The target was the toxin YafO from Salmonella enterica I: MIRVCFAPEKTSINDVEKTYAIMLARYLSNERAISGYIGCWGGFERQTINANHIHKLHIKTPEETPWGKNIKQSDRKSDSFLIYASHYMFRNYYLFIGILHPDAHKRINQLLPGIISFSENNFQNRNERELRDLLCIS

The starting design was a 79-residue minibinder: RRRRRYTDDDRAELRRLRRDEDVIDWIRRMVRRGKVRTVRDMRDIFDDVRDAYARHGAGRIPDEVWDVLAEEHDRIARR

The predicted pose of the binder on its target:
């Protein structure tokens, strides 16, 4: 069962975060058709091996027209990213990091070291009991 | 004082092991020698152990080996 979690200090989530976390959870569960707001997947390990558990999905924001069903995922490119992490050991756990919009390509490289540290300090260093304590959507 | 590091020789040693007990002993040696002190170190040895079992045809880490990895992760997470 896939769990999309938020960082420990996150005690509530807004409607946008909830919507995208649910779409992310369904995507990660390999459920049926991918949401029209979810696009091309990418990683960051080419920049540094320490980013091998950090991921992006190209997204449409709530204000934008979603991709049509006829556009395959690998062609769904945008300048807005949903950033998340996978846990290196407990592989059913994922961390919702945030939405990078606008100008995601221009901004991501300078943000990446902080994103890695955020994942390490709030997520990767947790054991399974501590992961279960996080606010999660399944 | 000097940071000990996990080397290609250590990886080669792991790849030659065939018994679960020997893999467990190897994990504990990496910890004892100070080569596993951070979550990044733990991730590195976890990925290599997983890959070793994938090569042997088992396809996954056995429960006994996985429990040792989880114990070491928990100990590092508490630091």
């Amino acid at each position: 069962m896939i769990r999309v979690c938020f960082a420990p200090e996150k005690t509530s989530i807004n409607d946008v975060e909830k919507t995208y976390a649910i779409m992310l959870a369904r995507y990660l569960s390999n459920e049926r058709a991918i949401s029209g707001y979810i696009g091309c997947w990418g990683g960051f390990e080419r920049q540094t091996i320490n980013a091998n558990h950090i991921h992006k999905l190209h997204i449409k924001t709530p204000e934008e027209t979603p991709w049509g069903k006829n556009i395959k995922q690998s062609d769904r490119k945008s300048d807005s990213f949903l950033i998340y992490a996978s846990h290196y050991m407990f592989r059913n756990y994922y961390l919702f990091i945030g939405i990078l919009h606008p100008d995601a390509h221009k901004r991501i490289n300078q943000l990446l070291p902080g994103i890695i540290s955020f994942s390490e300090n709030n997520f990767q260093n947790r054991n399974e009991r501590e992961l279960r304590d996080l606010l999660c959507i399944s | 004082r000097r940071r000990r590091r996990y080397t290609d020789d250590d990886r080669a040693e792991l790849r030659r092991l065939r018994r679960d007990e020997d893999v467990i002993d190897w994990i504990r040696r990496m910890v004892r020698r100070g080569k596993v002190r951070t979550v990044r170190d733990m991730r590195d040895i976890f990925d290599d152990v997983r890959d070793a079992y994938a090569r042997h045809g088992a396809g996954r880490i056995p429960d006994e080996v996985w429990d040792v990895l989880a114990e070491e992760h928990d100990r590092i997470a508490r630091r």

The site centered on the target's loop residues Tyr88, Met89, Phe90 and Arg91 and a second stretch from Gln124 to Asn127, with Asn50, His53 and Glu120 also involved. The binder met it with helices 3 and 4. All structures and effects here were computed, not measured, with each outcome drawn from a comparison of predicted interfaces. Every variant was made from the template, the best binder up to that point.

Variant 1 combined p.Trp66Arg and p.His73Trp in helix 4. Trp66 had rested on the target's Met89 and Phe90. His73 had hydrogen-bonded to the target's Tyr88 and Arg126 backbone while packing against Tyr88, Met89 and Asn125 to Asn127. The modelled interface deteriorated sharply, and the binder could not be placed reliably. Lost hydrophobic cover at 66 or crowding at 73 could have been responsible.

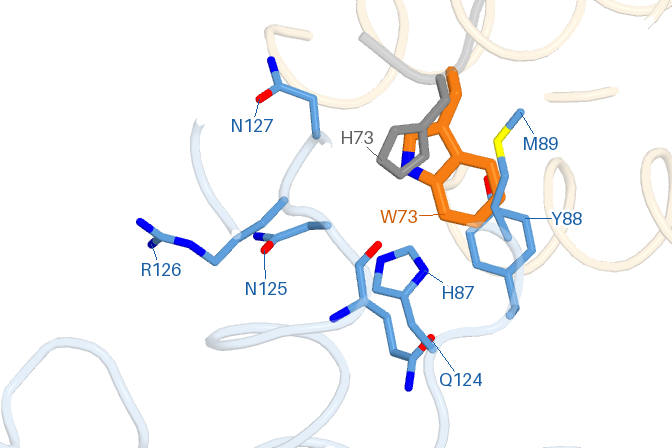
The p.His73Trp edit overlaid on the template's pose near target Tyr88, Met89 and Arg126, with the old side chain gray, the new one orange and target residues blue. Dashes in these pictures mark polar contacts in a single prediction; only those that persist from model to model count as bonds in the text.

Variant 2 paired p.Val39Ser with p.Arg43Lys in helix 3. Val39 had packed against the target's Tyr88, Gln124 and Asn125, while Arg43 had hydrogen-bonded to its Asn50 and leaned on His53 and Tyr88. The calculation strongly disfavored the pair and gave no dependable pose. A small, polar serine may have left Tyr88 poorly covered, though its effect was not separated from the lysine's.

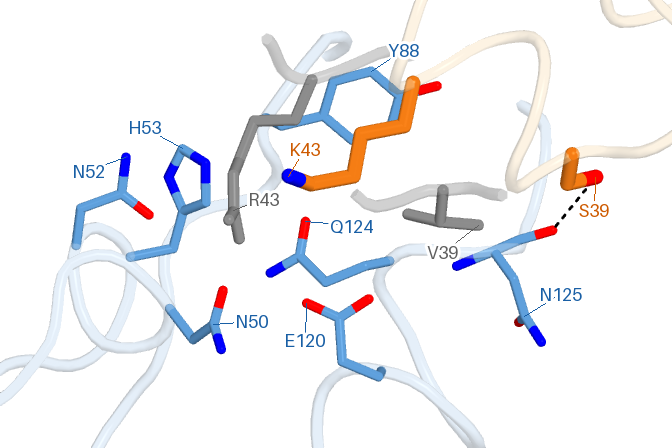
The p.Val39Ser and p.Arg43Lys edits with target Asn50, Tyr88 and Asn125.

Variant 3 carried p.Ala54Leu, at a helix 3 position with no consistent target contact, and p.His73Tyr, at the histidine linking the target's Tyr88 and Arg126. The modelled interface became much poorer, its geometry uncertain. Suspicion fell on position 73 because of its many partners, but this pair alone could not establish that.

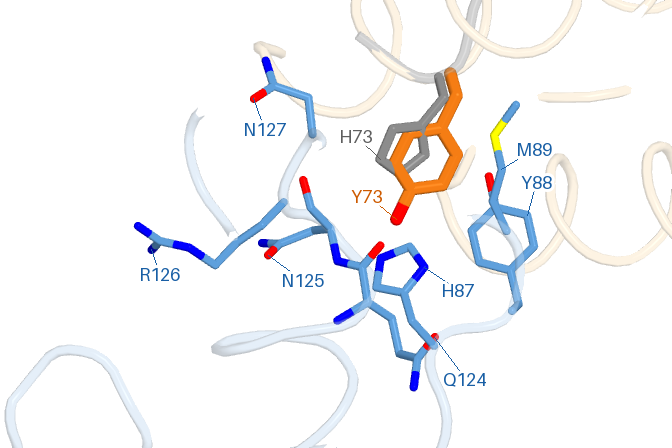
The p.His73Tyr edit overlaid on the template's pose, among target Tyr88, Met89 and Asn125.

Variant 4 made the single edit p.Arg40Tyr in helix 3. Arg40 had lain against the target's Asn50 and Glu120, forming a salt bridge with the latter. The edit was heavily disfavored, and no reliable arrangement emerged. This template may have had too little support elsewhere to give up the charge pair.

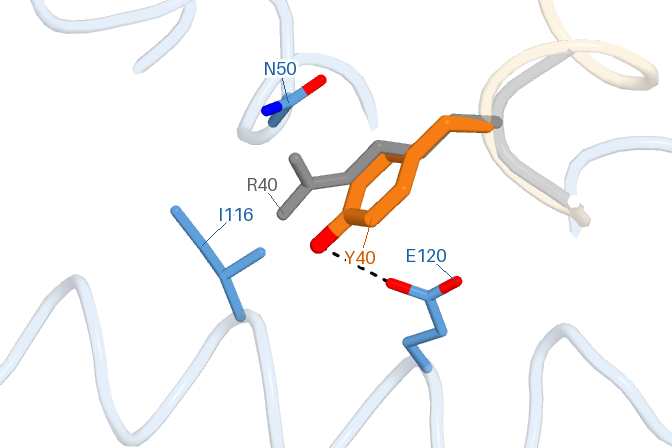
The p.Arg40Tyr edit beside target Asn50, Ile116 and Glu120.

Variant 5 introduced p.Ala77Asp near the end of helix 4, where the alanine had only grazed the target's Asn125. The modelled interface deteriorated severely, leaving the binder's position unresolved. A carboxylate is costly to shield from water, and the target's nearby Glu130 might also have repelled it.

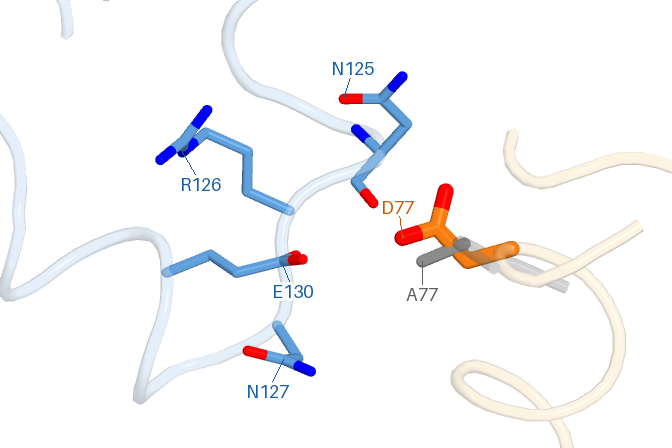
The p.Ala77Asp edit overlaid on the template's pose, near target Asn125 and Glu130.

Variant 6 joined p.Phe46Trp and p.Arg50Val in helix 3. Phe46 had packed on the target's Tyr88 and Met89, and Arg50 had sat close to its similarly charged Arg91. The calculation went strongly against the combination and produced no trustworthy complex. Any relief of repulsion was perhaps outweighed by the larger ring or by valine's low helix propensity.

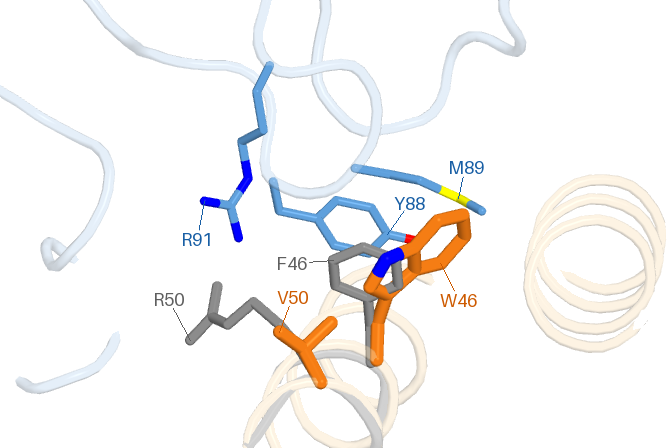
The p.Phe46Trp and p.Arg50Val edits overlaid on the template's pose, facing target Tyr88, Met89 and Arg91.

Variant 7 took p.His73Tyr alone, replacing the ring that had hydrogen-bonded to the target's Tyr88 and Arg126 backbone. A large deterioration followed, again without a settled pose. This edit was therefore sufficient to account for variant 3. The longer tyrosine probably could not reproduce histidine's bonding geometry.

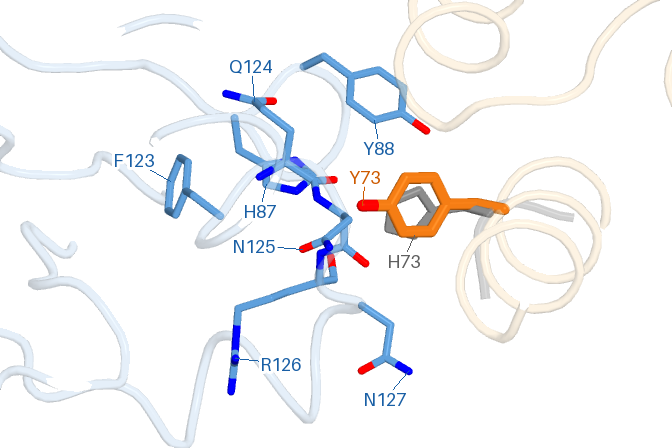
The p.His73Tyr edit overlaid on the template's pose, with target Tyr88, Phe123 and Arg126.

Variant 8 combined p.Ala70Ser and p.His73Leu. Ala70, in helix 4, had brushed the target's Met89, a turn away from His73 and its contacts with both target loops. The pair was strongly disfavored, and the docking was uncertain. Serine added polarity beside a methionine and leucine removed hydrogen-bonding groups, and either could have mattered.

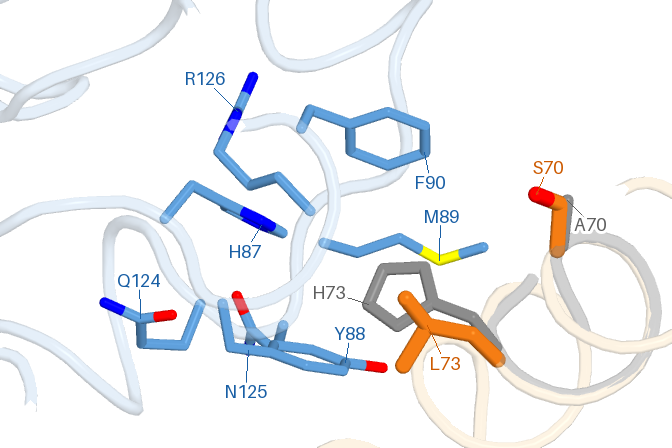
The p.Ala70Ser and p.His73Leu edits overlaid on the template's pose, near target Tyr88, Met89 and Phe90.

Variant 9 brought together p.Arg40Asn and p.Arg43Lys. Arg40 had supplied the salt bridge to the target's Glu120, and Arg43 the hydrogen bond to its Asn50. The modelled interface deteriorated greatly, with no credible placement. Changing both arginines may have removed too much polar anchoring from this template at once.

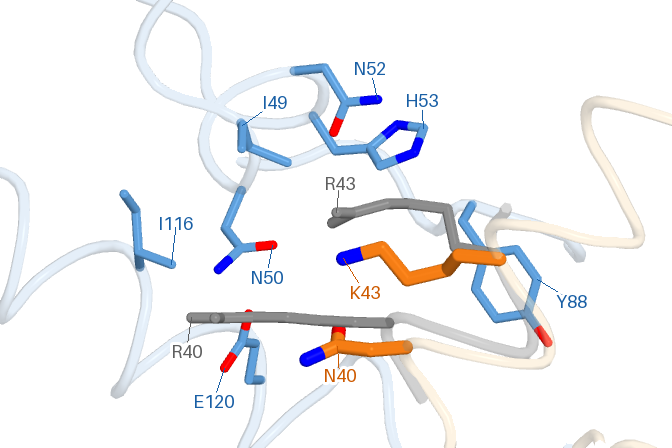
The p.Arg40Asn and p.Arg43Lys edits with target Asn50, His53 and Glu120.

Variant 10 isolated p.Phe46Trp, at the ring lying against the target's Tyr88 and Met89. The calculation disfavored it by a wide margin and found no dependable pose. The outcome of variant 6 thus did not require the valine. The space beside these target residues seemed to fit phenylalanine but not the broader indole.

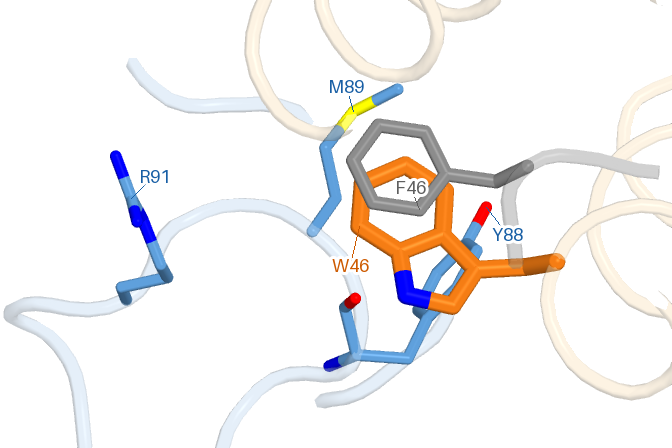
The p.Phe46Trp edit facing target Tyr88, Met89 and Arg91.

Variant 11 was p.His73Leu alone, at the contact with the target's Tyr88, Met89 and Arg126. The modelled interface deteriorated steeply, and the pose could not be trusted. Since tyrosine had fared similarly, neither hydrophobicity nor aromaticity looked sufficient. The position probably needed histidine's compact shape together with its ring nitrogens.

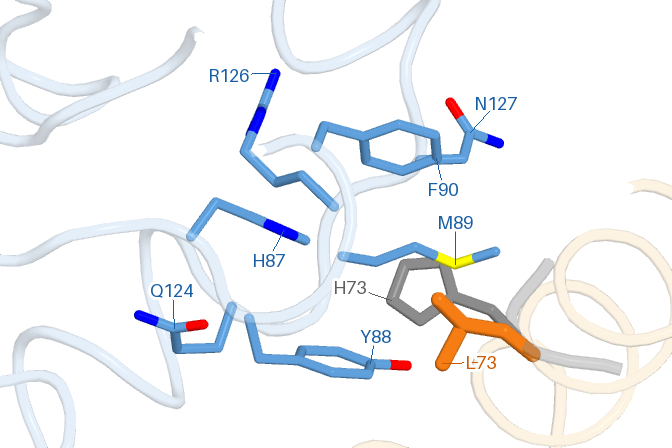
The p.His73Leu edit overlaid on the template's pose, among target Tyr88, Met89 and Arg126.

Variant 12 applied p.Arg50Met to the binder arginine neighboring the target's Arg91. The modelled interface was essentially unchanged, and the template was retained. Methionine made only glancing contact with Arg91, which suggested that the original repulsion had cost little.

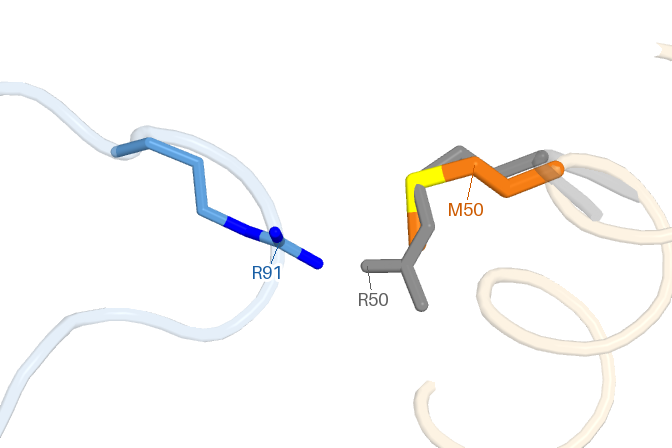
The p.Arg50Met edit beside target Arg91.

Variant 13 paired p.Phe46Asp with p.Ala77Val. Phe46 had covered the target's Tyr88 and Met89, whereas Ala77 had scarcely reached its Asn125. The calculation disfavored this variant. Asp46 still touched Tyr88 and formed a salt bridge with the target's Arg91, but lost Met89, and Val77 packed on Asn125. The binder's Arg50 also gained contact with Arg91, and its Ala70 and His73 with the target's Phe90. These gains plausibly failed to repay the missing aromatic ring, although neither edit was tested alone.

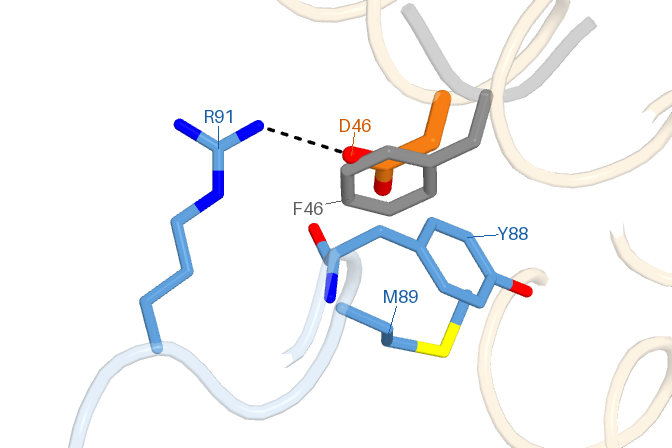
The p.Phe46Asp edit with target Tyr88, Met89 and Arg91.

Variant 14 made p.Ala77Leu, again at the alanine just within reach of the target's Asn125. The modelled interface improved, and this variant became the template. Leu77 packed along the target's Asn125, Arg126 and Asn127. Elsewhere, the binder's Arg43 gained hydrogen bonds to the target's Asn52 and Asn50 backbone, while its Trp66 lost contact with Phe90. Leucine likely filled space that alanine had left empty, without aspartate's charge penalty.

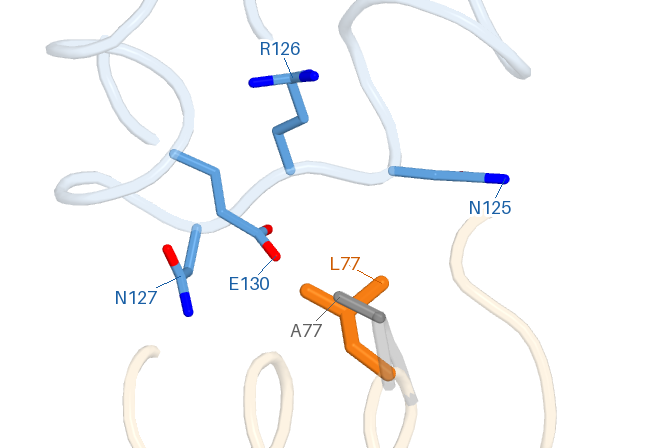
The p.Ala77Leu edit beside target Asn125, Arg126 and Asn127.

Variant 15 added p.Arg50Met and p.Asp74Tyr to the Leu77 template. Arg50 had been near the target's Arg91, and Asp74, in helix 4, had hydrogen-bonded to its Asn127. The result was strongly disfavored, with no reliable pose. Because the methionine had been neutral on the earlier template, the bulky tyrosine was the likelier cause.

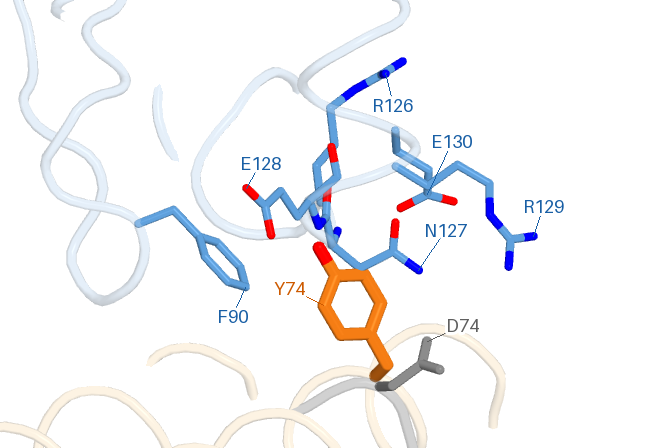
The p.Asp74Tyr edit overlaid on the template's pose, near target Asn127, Glu128 and Glu130.

Variant 16 combined p.Arg40Tyr and p.Asp74Asn. In the template, Arg40 had packed and ion-paired with the target's Glu120, and Asp74 had bonded to its Asn127. The calculation favored the pair, and both edits entered the template. Tyr40 lay against Glu120 and hydrogen-bonded to it. Asn74 packed on Asn127 and hydrogen-bonded to both the side chain and backbone of the target's Glu128. The binder's Trp66 gained a bond to the target's Met89 backbone and contact with Arg91. Its Arg50 left Arg91 as Arg60 approached, and its Arg43 and His73 lost, respectively, the Asn50 backbone bond and the packing on Arg126.

An amide can donate hydrogen bonds to a glutamate that aspartate would repel, which may explain the gain, though neither edit was isolated here. The contrast with variant 4 suggested that Tyr40 depended on support from Leu77, Asn74 or both.

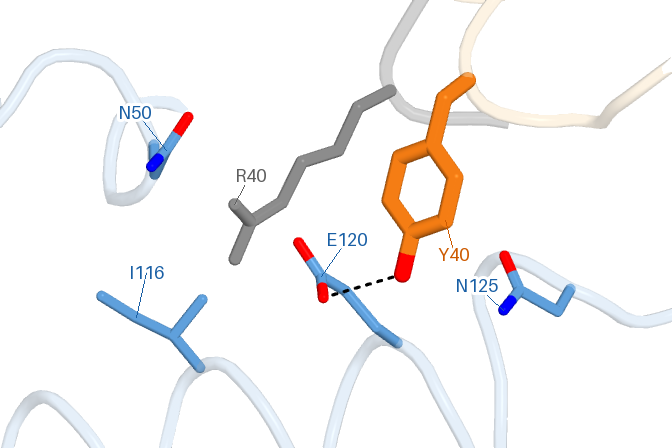
The p.Arg40Tyr edit with target Asn50, Glu120 and Asn125.

Variant 17 carried p.Arg1Asn and p.Val39Thr. Arg1, in the binder's opening loop, had hydrogen-bonded to the target's Asn50, and Val39 had packed on its Tyr88 and Asn125. The modelled interface deteriorated. Asn1 made no lasting contact, and Thr39 touched and hydrogen-bonded to Asn125 but left Tyr88. The binder's Tyr40 also lost the target's Glu120, and its Arg60 moved away from Arg91. As with serine, polarity at 39 may have been a poor trade for packing, but the lost Arg1 bond could have contributed.

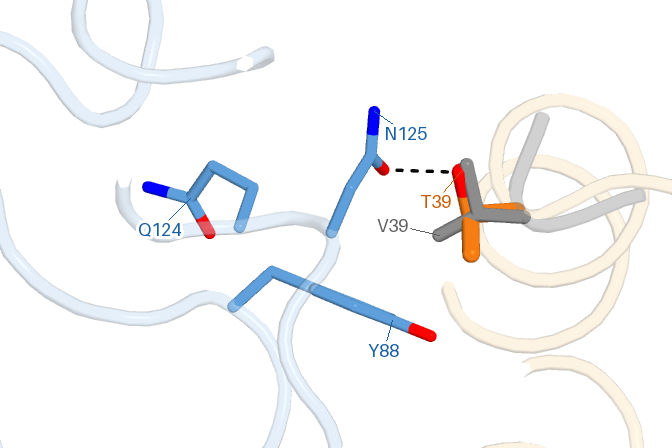
The p.Val39Thr edit near target Tyr88, Gln124 and Asn125.

Variant 18 paired p.Val39Phe with p.Arg43Lys. Val39 had touched the target's Tyr88 and Asn125, while Arg43 had packed on Tyr88 and, in this template, formed a salt bridge with Glu120. The modelled interface improved, and both edits were kept. Phe39 spread across the target's Tyr88, Glu120, Gln124 and Asn125. Lys43 retained only the Tyr88 contact, and the binder's Leu77 no longer packed on Arg126 or Asn127. The wider ring probably drove the gain, though it was not tested alone. Lysine, also present in disfavored variants 2 and 9, was evidently tolerated in this setting.

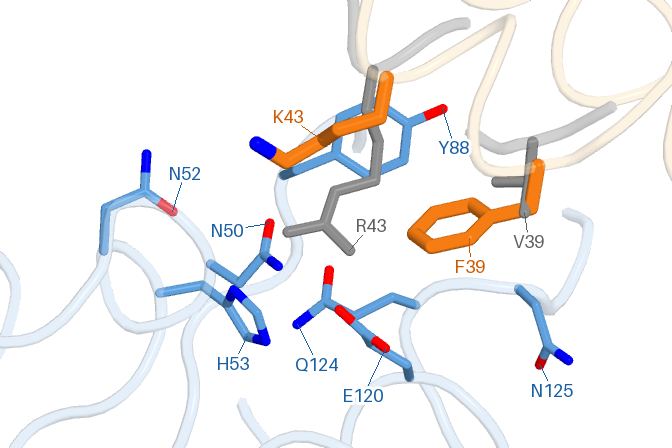
The p.Val39Phe and p.Arg43Lys edits with target Tyr88, Glu120, Gln124 and Asn125.

Variant 18 was the best design overall, with a confidently predicted interface that was greatly favored over the start. It carried p.Val39Phe, p.Arg40Tyr, p.Arg43Lys, p.Asp74Asn and p.Ala77Leu.

Its sequence was: RRRRRYTDDDRAELRRLRRDEDVIDWIRRMVRRGKVRTFYDMKDIFDDVRDAYARHGAGRIPDEVWDVLAEEHNRILRR

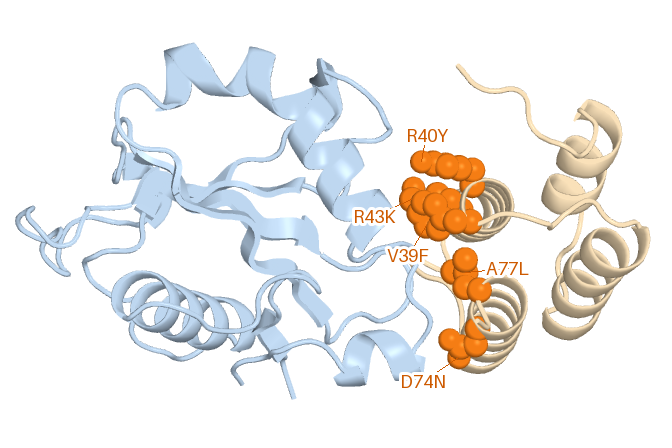
The whole final complex, with the target pale blue, the binder pale orange and side chains that differ from the start as orange spheres.

The predictions favored a binder that enclosed the target's Tyr88 and Met89 with well-fitted rings: phenylalanine at 39 and 46, and histidine at 73, hydrogen-bonded to Tyr88 and the Arg126 backbone. The binder's Trp66, Leu69 and Ala70 completed the cover of Met89, and the long side chain at 43 lay on Tyr88. Beside the target's Asn125, the calculation preferred a nonpolar leucine at 77. Acidic target residues were well served by neutral hydrogen-bond donors, Asn74 for Glu128 and Tyr40 for Glu120, the tyrosine only alongside the helix 4 edits. Peripheral salt bridges joined the binder's Asp63 to the target's Arg91 and its Arg79 to Glu130, but were not tested.

The clearest things to avoid in the predictions were replacing His73, enlarging Phe46 and placing aspartate at 77. Small polar residues at 39, aspartate at 46 and tyrosine at 74 were also disfavored, though only in paired edits.